Target, the gliding motility lipoprotein GldH from Lewinellaceae: MYEYQQATNGNGWSYADTLNFGFSIDDPHQPYDLEIIVDHTEQYAYENLYLNIYTTPPTGIRTKERISIDLAGDFGAWNGDCSGGECEYSIPILLDTRFPNVGTYQITLEQNSRDEPLPAITGLGLRLVESPEQ

Starting binder, a nanobody (VHH): QVKLQQSGGGLVQPGGSLRLSCAASESLKYMIEAGWYRQAPGNQRELVATIERNDDTDYADSVKGRFTISRDNAKNTVYLQMNNLEPGDTAVYYCNLEEFGKRNDEENYWGQGTQVTVSS

Co-folded model of the target and the binder:
């Protein structure tokens, strides 16, 4: 069980201001769900957020994936929970997934959008939970 | 609309070198990734090399160590340096530019193609 959230820079989220998350795996056969948590204001200018996700397993061989998170639907309503001008959206990026190496994994998030710095993204988080039994 | 103007192709002997250029009509400020692709007659277009906004590069196995992708942001130009050319490198080469559009969406642009011919 792991959950950690980090704030971005108050002047916007720059490409260079990567966010690092570390968690430990003790059982390589235990399946997990992995979620990204996005905190943003209602002033965020786009419907989507592009991210680069770097995964560094205990072996040290880093991999990279580009993803897009839809923060708003086609009609412009925010997908997350909004109150007082602030929104939070959680989205699963892995389901029922096993981490084959025992040890510490590092996930690094890097913004990959048009703007540098990217305004109105106020925080990112990761949540790792054991998958429900099937 | 971004336009891509290619140059630098031609006829070369095996072992020779060529440098392909791909000049964009606008700044590369919003580049996600640029790449070079090639297509020989009767074949599908295949990836040759890519360069990302952060200058991470990747190459097809068949050209690794012989080809180098690069860019010059001041000239809005992407390059492919091709060394130790082989007859199997004969193809039409196309540049591709993937950018963030004004709505933070992915937009793709293609150059017109340039012929590279490697023969003795």
């Amino acid at each position: 069980m792991y959950e950690y959230q980090q704030a971005t820079n108050g002047n916007g989220w720059s490409y260079a201001d990567t966010l690092n998350f570390g968690f430990s795996i003790d059982d390589p056969h235990q399946p997990y769900d992995l979620e990204i948590i996005v905190d943003h204001t209602e002033q965020y200018a786009y419907e989507n957020l592009y991210l680069n996700i770097y995964t560094t397993p205990p072996t040290g061989i880093r991999t990279k994936e580009r993803i897009s998170i839809d923060l708003a639907g086609d009609f412009g309503a925010w997908n997350g929970d909004c109150s007082g001008g602030e929104c939070e959206y959680s989205i699963p990026i892995l389901l029922d997934t096993r981490f084959p190496n025992v040890g510490t994994y590092q996930i690094t998030l890097e913004q990959n959008s048009r703007d540098e710095p990217l305004p109105a993204i106020t925080g990112l988080g990761l949540r790792l939970v054991e998958s429900p039994e099937q | 609309q971004v336009k891509l103007q290619q140059s630098g192709g031609g006829l070369v002997q095996p072992g020779g070198s060529l440098r392909l250029s791909c000049a964009a009509s606008e700044s590369l400020k919003y580049m996600i990734e640029a790449g070079w692709y090639r297509q020989a007659p009767g074949n599908q277009r295949e990836l040759v090399a890519t360069i990302e906004r952060n200058d991470d590069t990747d190459y097809a196995d068949s050209v690794k160590g012989r080809f180098t992708i690069s860019r010059d942001n001041a000239k809005n130009t992407v390059y492919l340096q091709m060394n130790n050319l082989e007859p199997g490198d004969t193809a039409v080469y196309y540049c591709n530019l993937e950018e963030f559009g004004k709505r933070n969406d992915e937009e793709n642009y293609w150059g017109q193609g340039t012929q590279v011919t490697v023969s003795s």

The site on GldH spans strand residues N48, L49, Y50, N52, Y54, K64, R66, E110 and Q111, and loop residues Y15, Y44, Y46, N112, S113 and R114. The nanobody meets it with all three binding loops, CDR1, CDR2 and CDR3. Numbering runs sequentially along each chain, without an antibody scheme. All structures and binding outcomes here are computed, not measured.

Each mutant makes one replacement in the best design so far and is compared with it.

## Mutant 1

Q: What does G101Y do in CDR3?

A: The predicted effect is strongly negative. The binder's G101 makes a backbone hydrogen bond to target R114, and with tyrosine the complex cannot be modelled reliably. That close approach may need glycine's small size or backbone freedom.

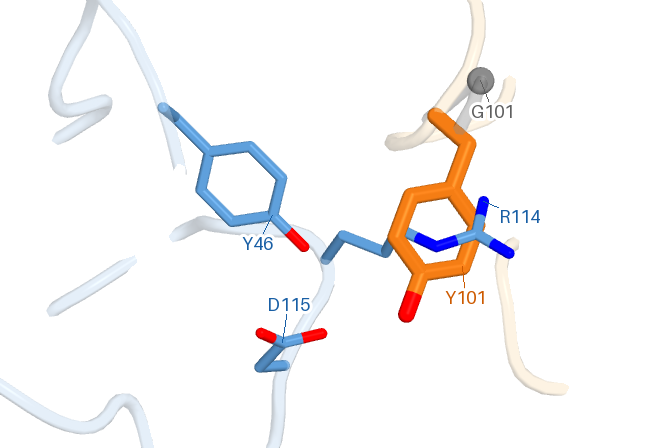
G101Y laid onto the earlier pose near target Y46, R114 and D115, with the old side chain gray, the new one orange and target residues blue. The close-ups each come from a single predicted structure, whose polar contacts are dashed; the text goes by what most predictions agree on, which may be fewer bonds.

## Mutant 2

Q: How does Y30W fare in CDR1?

A: It has a negative predicted effect. The binder's Y30 rests against target R114, whereas tryptophan leaves the binding geometry uncertain. Both rings can pair with arginine, so the larger one may simply fit less well.

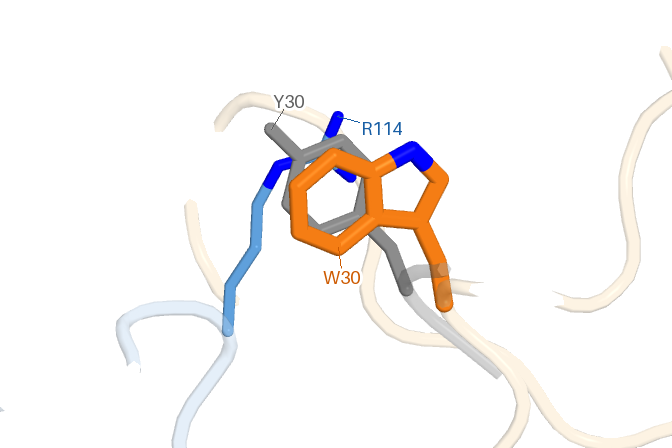
Y30W beside target R114.

## Mutant 3

Q: What follows from R53K in CDR2?

A: The prediction is strongly negative. The binder's R53 lies against target Y15 and hydrogen-bonds to N112, but lysine yields no dependable placement. The charge is unchanged, suggesting that arginine's flat, hydrogen-bonding tip is what matters.

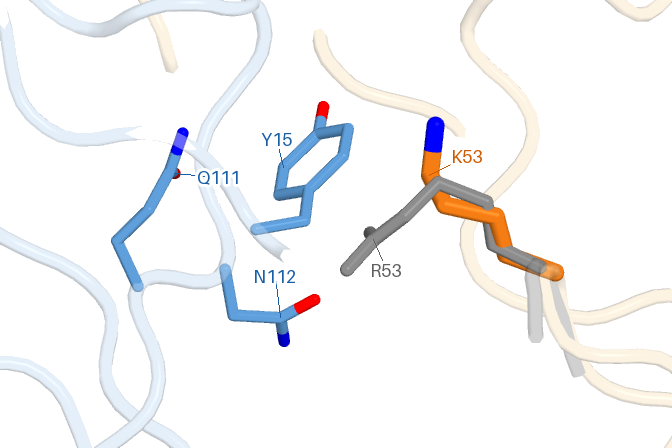
R53K with target Y15, Q111 and N112.

## Mutant 4

Q: What happens with D56E in CDR2?

A: The predicted effect is neutral. The binder's D56 forms a salt bridge with target K64, while the longer glutamate only grazes Y54 and K64. This bridge appears to contribute little.

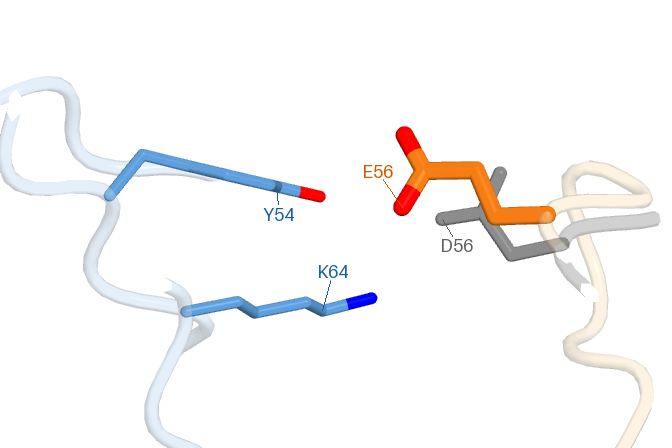
D56E near target Y54 and K64.

## Mutant 5

Q: What does E106P do in CDR3?

A: Here the predicted effect is positive. Both side chains sit against target Y50, so the contacts alone do not explain the gain. Proline may offer the aromatic ring a better nonpolar surface, or stiffen the loop. E106P is carried forward in the best design so far.

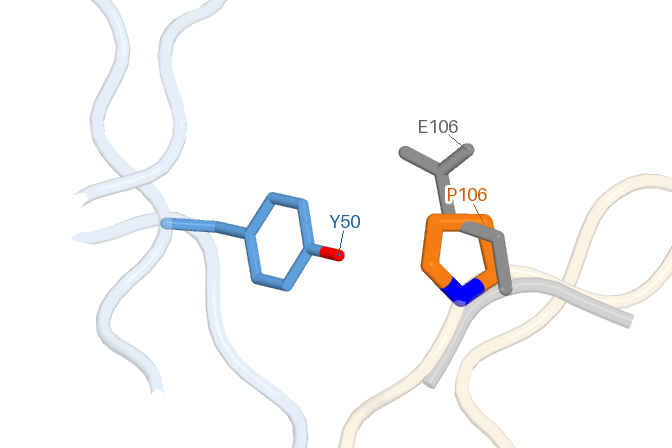
E106P against target Y50.

## Mutant 6

Q: How does R103L fare in CDR3?

A: The prediction is essentially unchanged. Either residue only brushes target Y46 and N48. Elsewhere, binder E33 gains a salt bridge to target R66 and binder N104 meets target Y50, without a net benefit, so arginine stays.

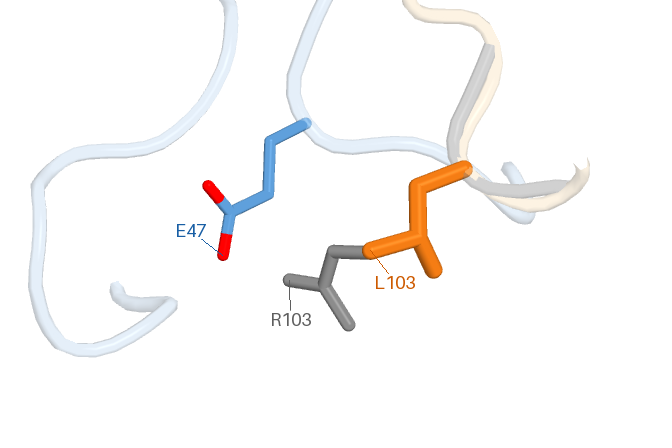
R103L near target E47.

## Mutant 7

Q: What comes of K102R in CDR3?

A: Its predicted effect is neutral. Arginine keeps the positive charge and, like the binder's lysine, makes only glancing contact with target Y46 and R114.

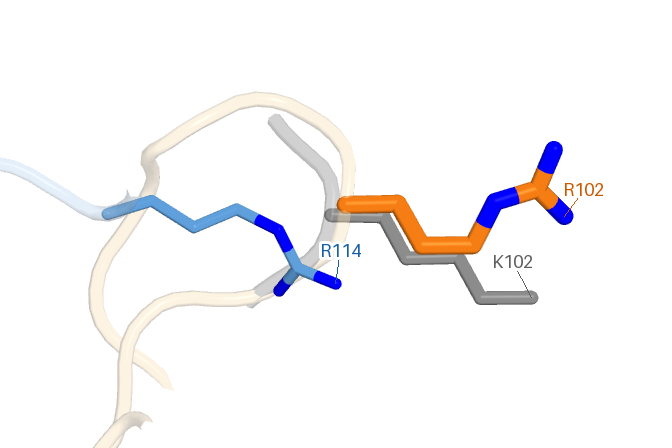
K102R near target R114.

## Mutant 8

Q: What about an aromatic ring there, K102Y?

A: The predicted effect is negligible. Tyrosine skims target Y46 and R114 just as lysine does, so the binder's charge at this position seems unimportant.

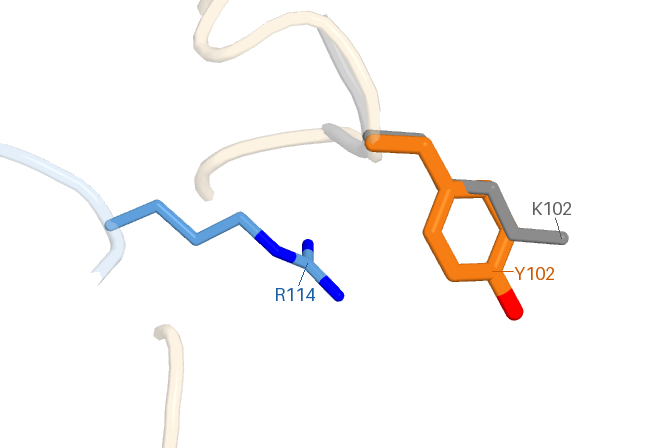
K102Y near target R114.

## Mutant 9

Q: What does N104L do in CDR3?

A: A strongly negative effect is predicted. The binder's N104 nestles against target Y46 and S113, and hydrogen-bonds to N48, S113 and the backbone of R114. Leucine is similar in size, but its side chain cannot hydrogen-bond, which probably explains why no reliable complex emerges.

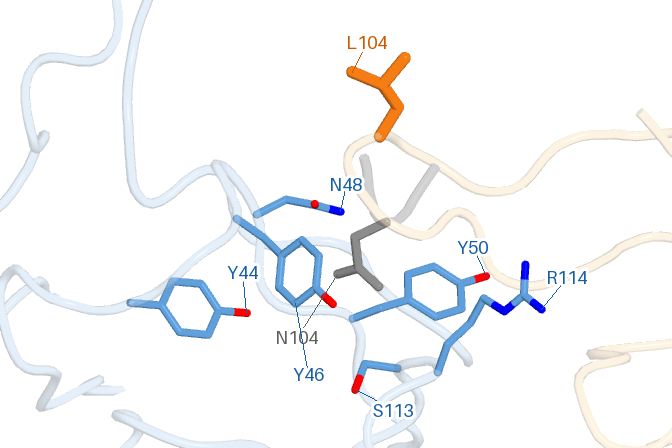
N104L among target Y44, Y46, N48, Y50, S113 and R114.

## Mutant 10

Q: How does Y30E fare in CDR1?

A: The predicted effect is strongly negative. Glutamate could in principle attract target R114, yet it removes the ring resting there and leaves the binder's placement uncertain. Together with Y30W, this suggests a preference for a ring of tyrosine's size.

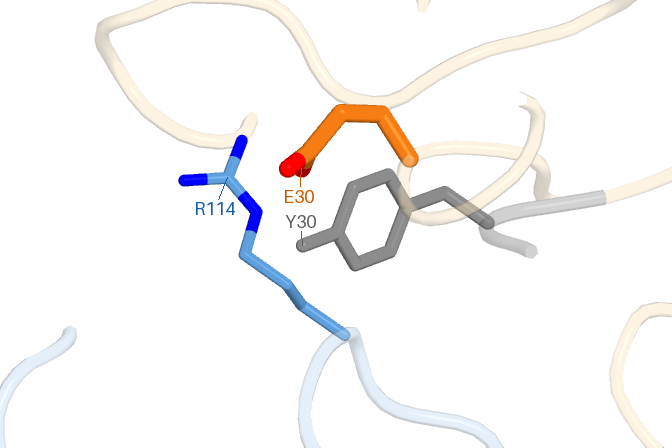
Y30E beside target R114.

## Mutant 11

Q: What happens with R103Q in CDR3?

A: The prediction stays about level. Glutamine, like arginine, sits at the fringe of target Y46 and N48. Charged, nonpolar and uncharged polar side chains all perform similarly at this binder position.

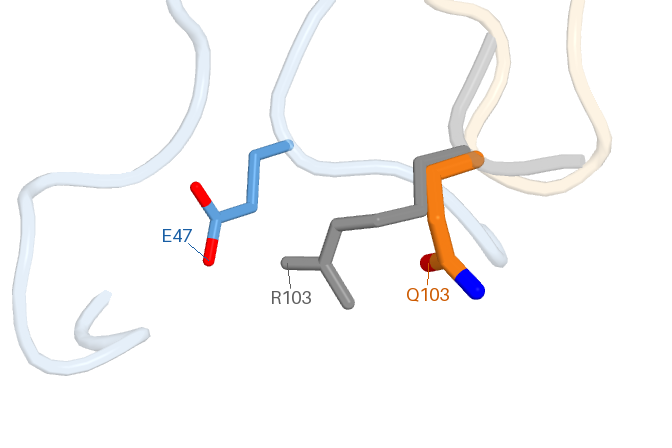
R103Q near target E47.

## Mutant 12

Q: What follows from N54W in CDR2?

A: The effect is predicted to be negative. The binder's N54 lightly contacts target Y54, K64 and E110, while tryptophan presses against Y15, E110 and N112. Neighbouring binder R53 stops lying against target Y15, and instead hydrogen-bonds to it and to the backbone of S113. The bulky ring may dislodge that arginine, outweighing its own added contact.

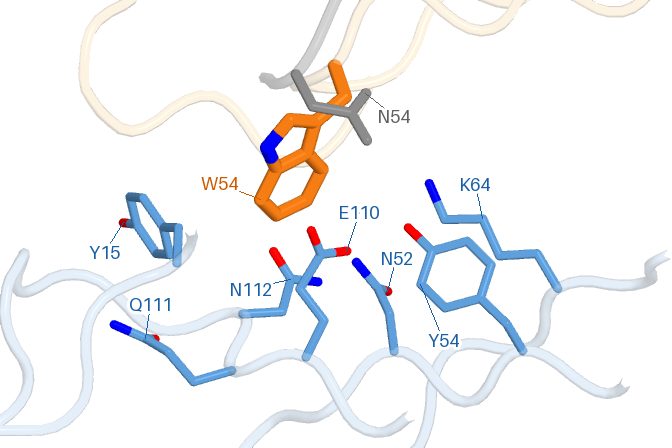
N54W among target Y15, N52, Y54, K64, E110, Q111 and N112.

## Mutant 13

Q: What does K102W do in CDR3?

A: The predicted effect is neutral. Even tryptophan remains peripheral to target Y46 and R114, as lysine is. Binder D56 loses its bridge to target K64 and binder F100 loses its packing with target Y50, at no evident cost.

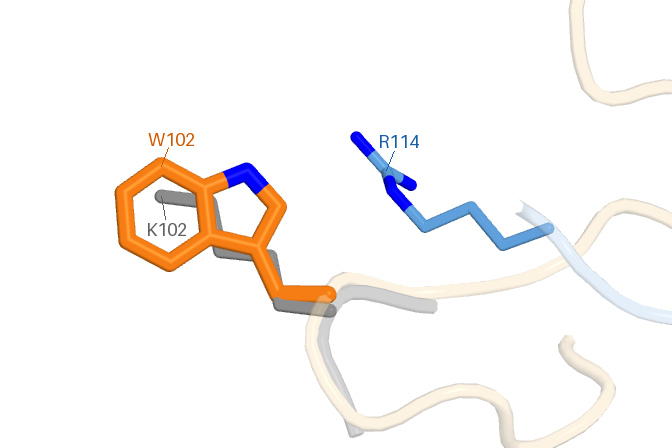
K102W near target R114.

## Mutant 14

Q: How does N54D fare in CDR2?

A: No appreciable effect is predicted. Aspartate trades asparagine's light contacts for a negative charge close to target E110, and binder D56 loses its bridge to target K64. Both look unfavorable, so the contacts do not explain this tolerance.

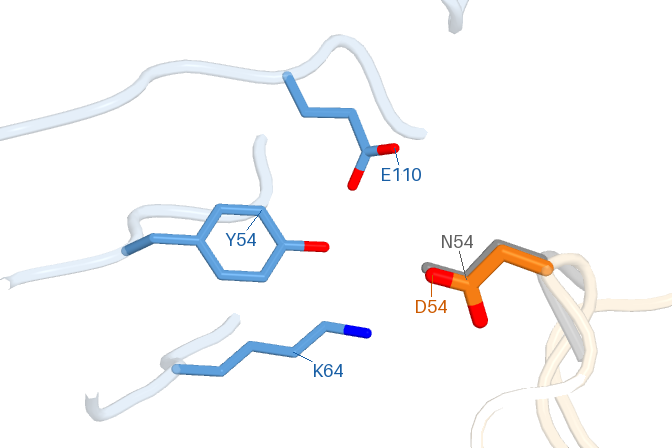
N54D near target Y54, K64 and E110.

## Mutant 15

Q: What comes of I32Y in CDR1?

A: The predicted effect is strongly positive. The binder's I32 leans on target R66, whereas tyrosine reaches both R66 and Y50, plausibly because a broad ring suits arginine and aromatic partners alike.

Binder E33 and E52 gain salt bridges to target R66, with E52 also lying against it, while binder E98 loses its bridge there. Binder F100 gives up contact with target N112 and its backbone hydrogen bond to R114. The benefit may reflect this whole rearrangement. I32Y joins E106P in the best design so far.

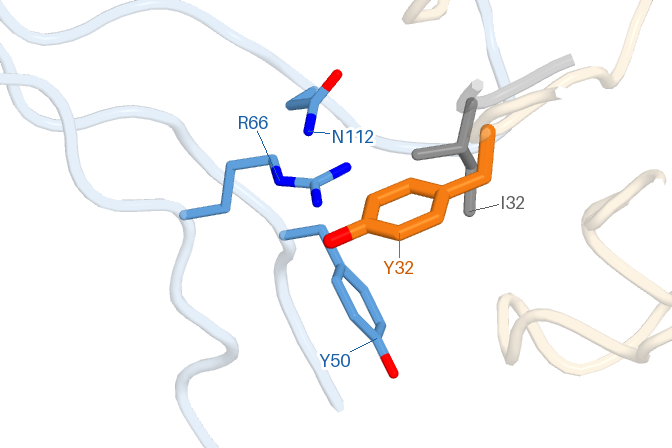
I32Y with target Y50, R66 and N112.

## Mutant 16

Q: What happens with E52D in CDR2?

A: The prediction is strongly negative. The binder's E52 bridges target K64 and R66 and lies alongside R66, but the shorter aspartate keeps only the K64 bridge. A hydrogen bond from binder N54 to target E110 also disappears. Reach seems to matter here as well as charge.

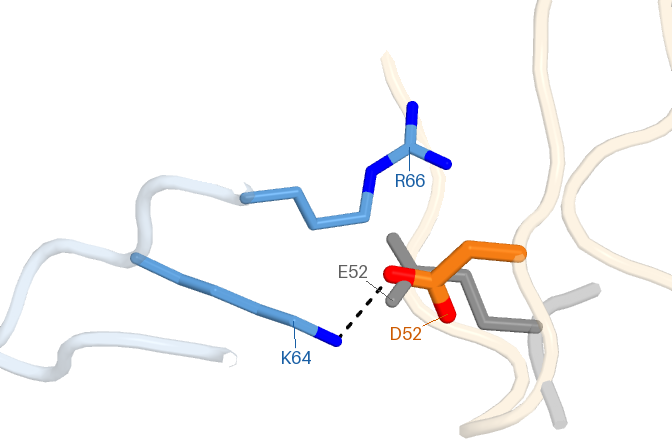
E52D with target K64 and R66.

## What this target wants

The best design overall is I32Y/E106P, with a confidently modelled interface and a strongly positive predicted effect relative to the start.

Its sequence: QVKLQQSGGGLVQPGGSLRLSCAASESLKYMYEAGWYRQAPGNQRELVATIERNDDTDYADSVKGRFTISRDNAKNTVYLQMNNLEPGDTAVYYCNLEEFGKRNDPENYWGQGTQVTVSS

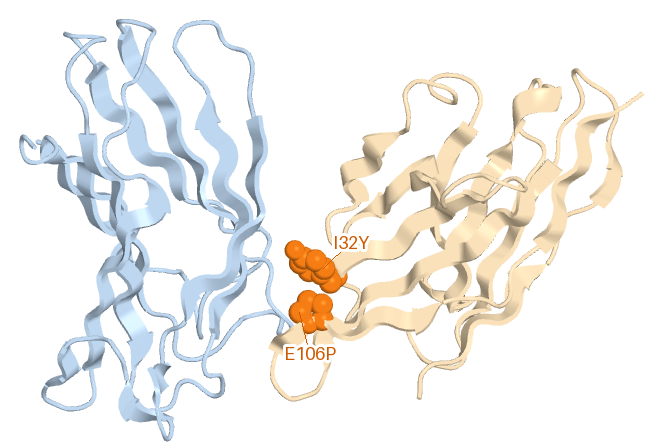
The whole final complex, with the target pale blue, the binder pale orange and the side chains that differ from the start as orange spheres.

The predictions favor ring-shaped side chains against the target's tyrosines and arginines: binder Y30 at R114, Y32 at Y50 and R66, and P106 at Y50. Binder F100 also covers target Y50, S113 and R114, though no replacement tests it.

They also favor precise polar partners. Binder position 52 suits a glutamate long enough to reach target K64 and R66. Position 53 suits arginine, which in the final model meets target Y15, E110, Q111 and N112. Position 104 suits asparagine for hydrogen bonds to target N48 and R114, and position 101 suits glycine for its close backbone approach to R114.

Binder positions 56, 102 and 103 tolerate the replacements tried but gain nothing. The predictions argue against bulky rings at binder positions 54 and 101, tryptophan or glutamate at 30, leucine at 104, and even the charge-preserving replacements E52D and R53K.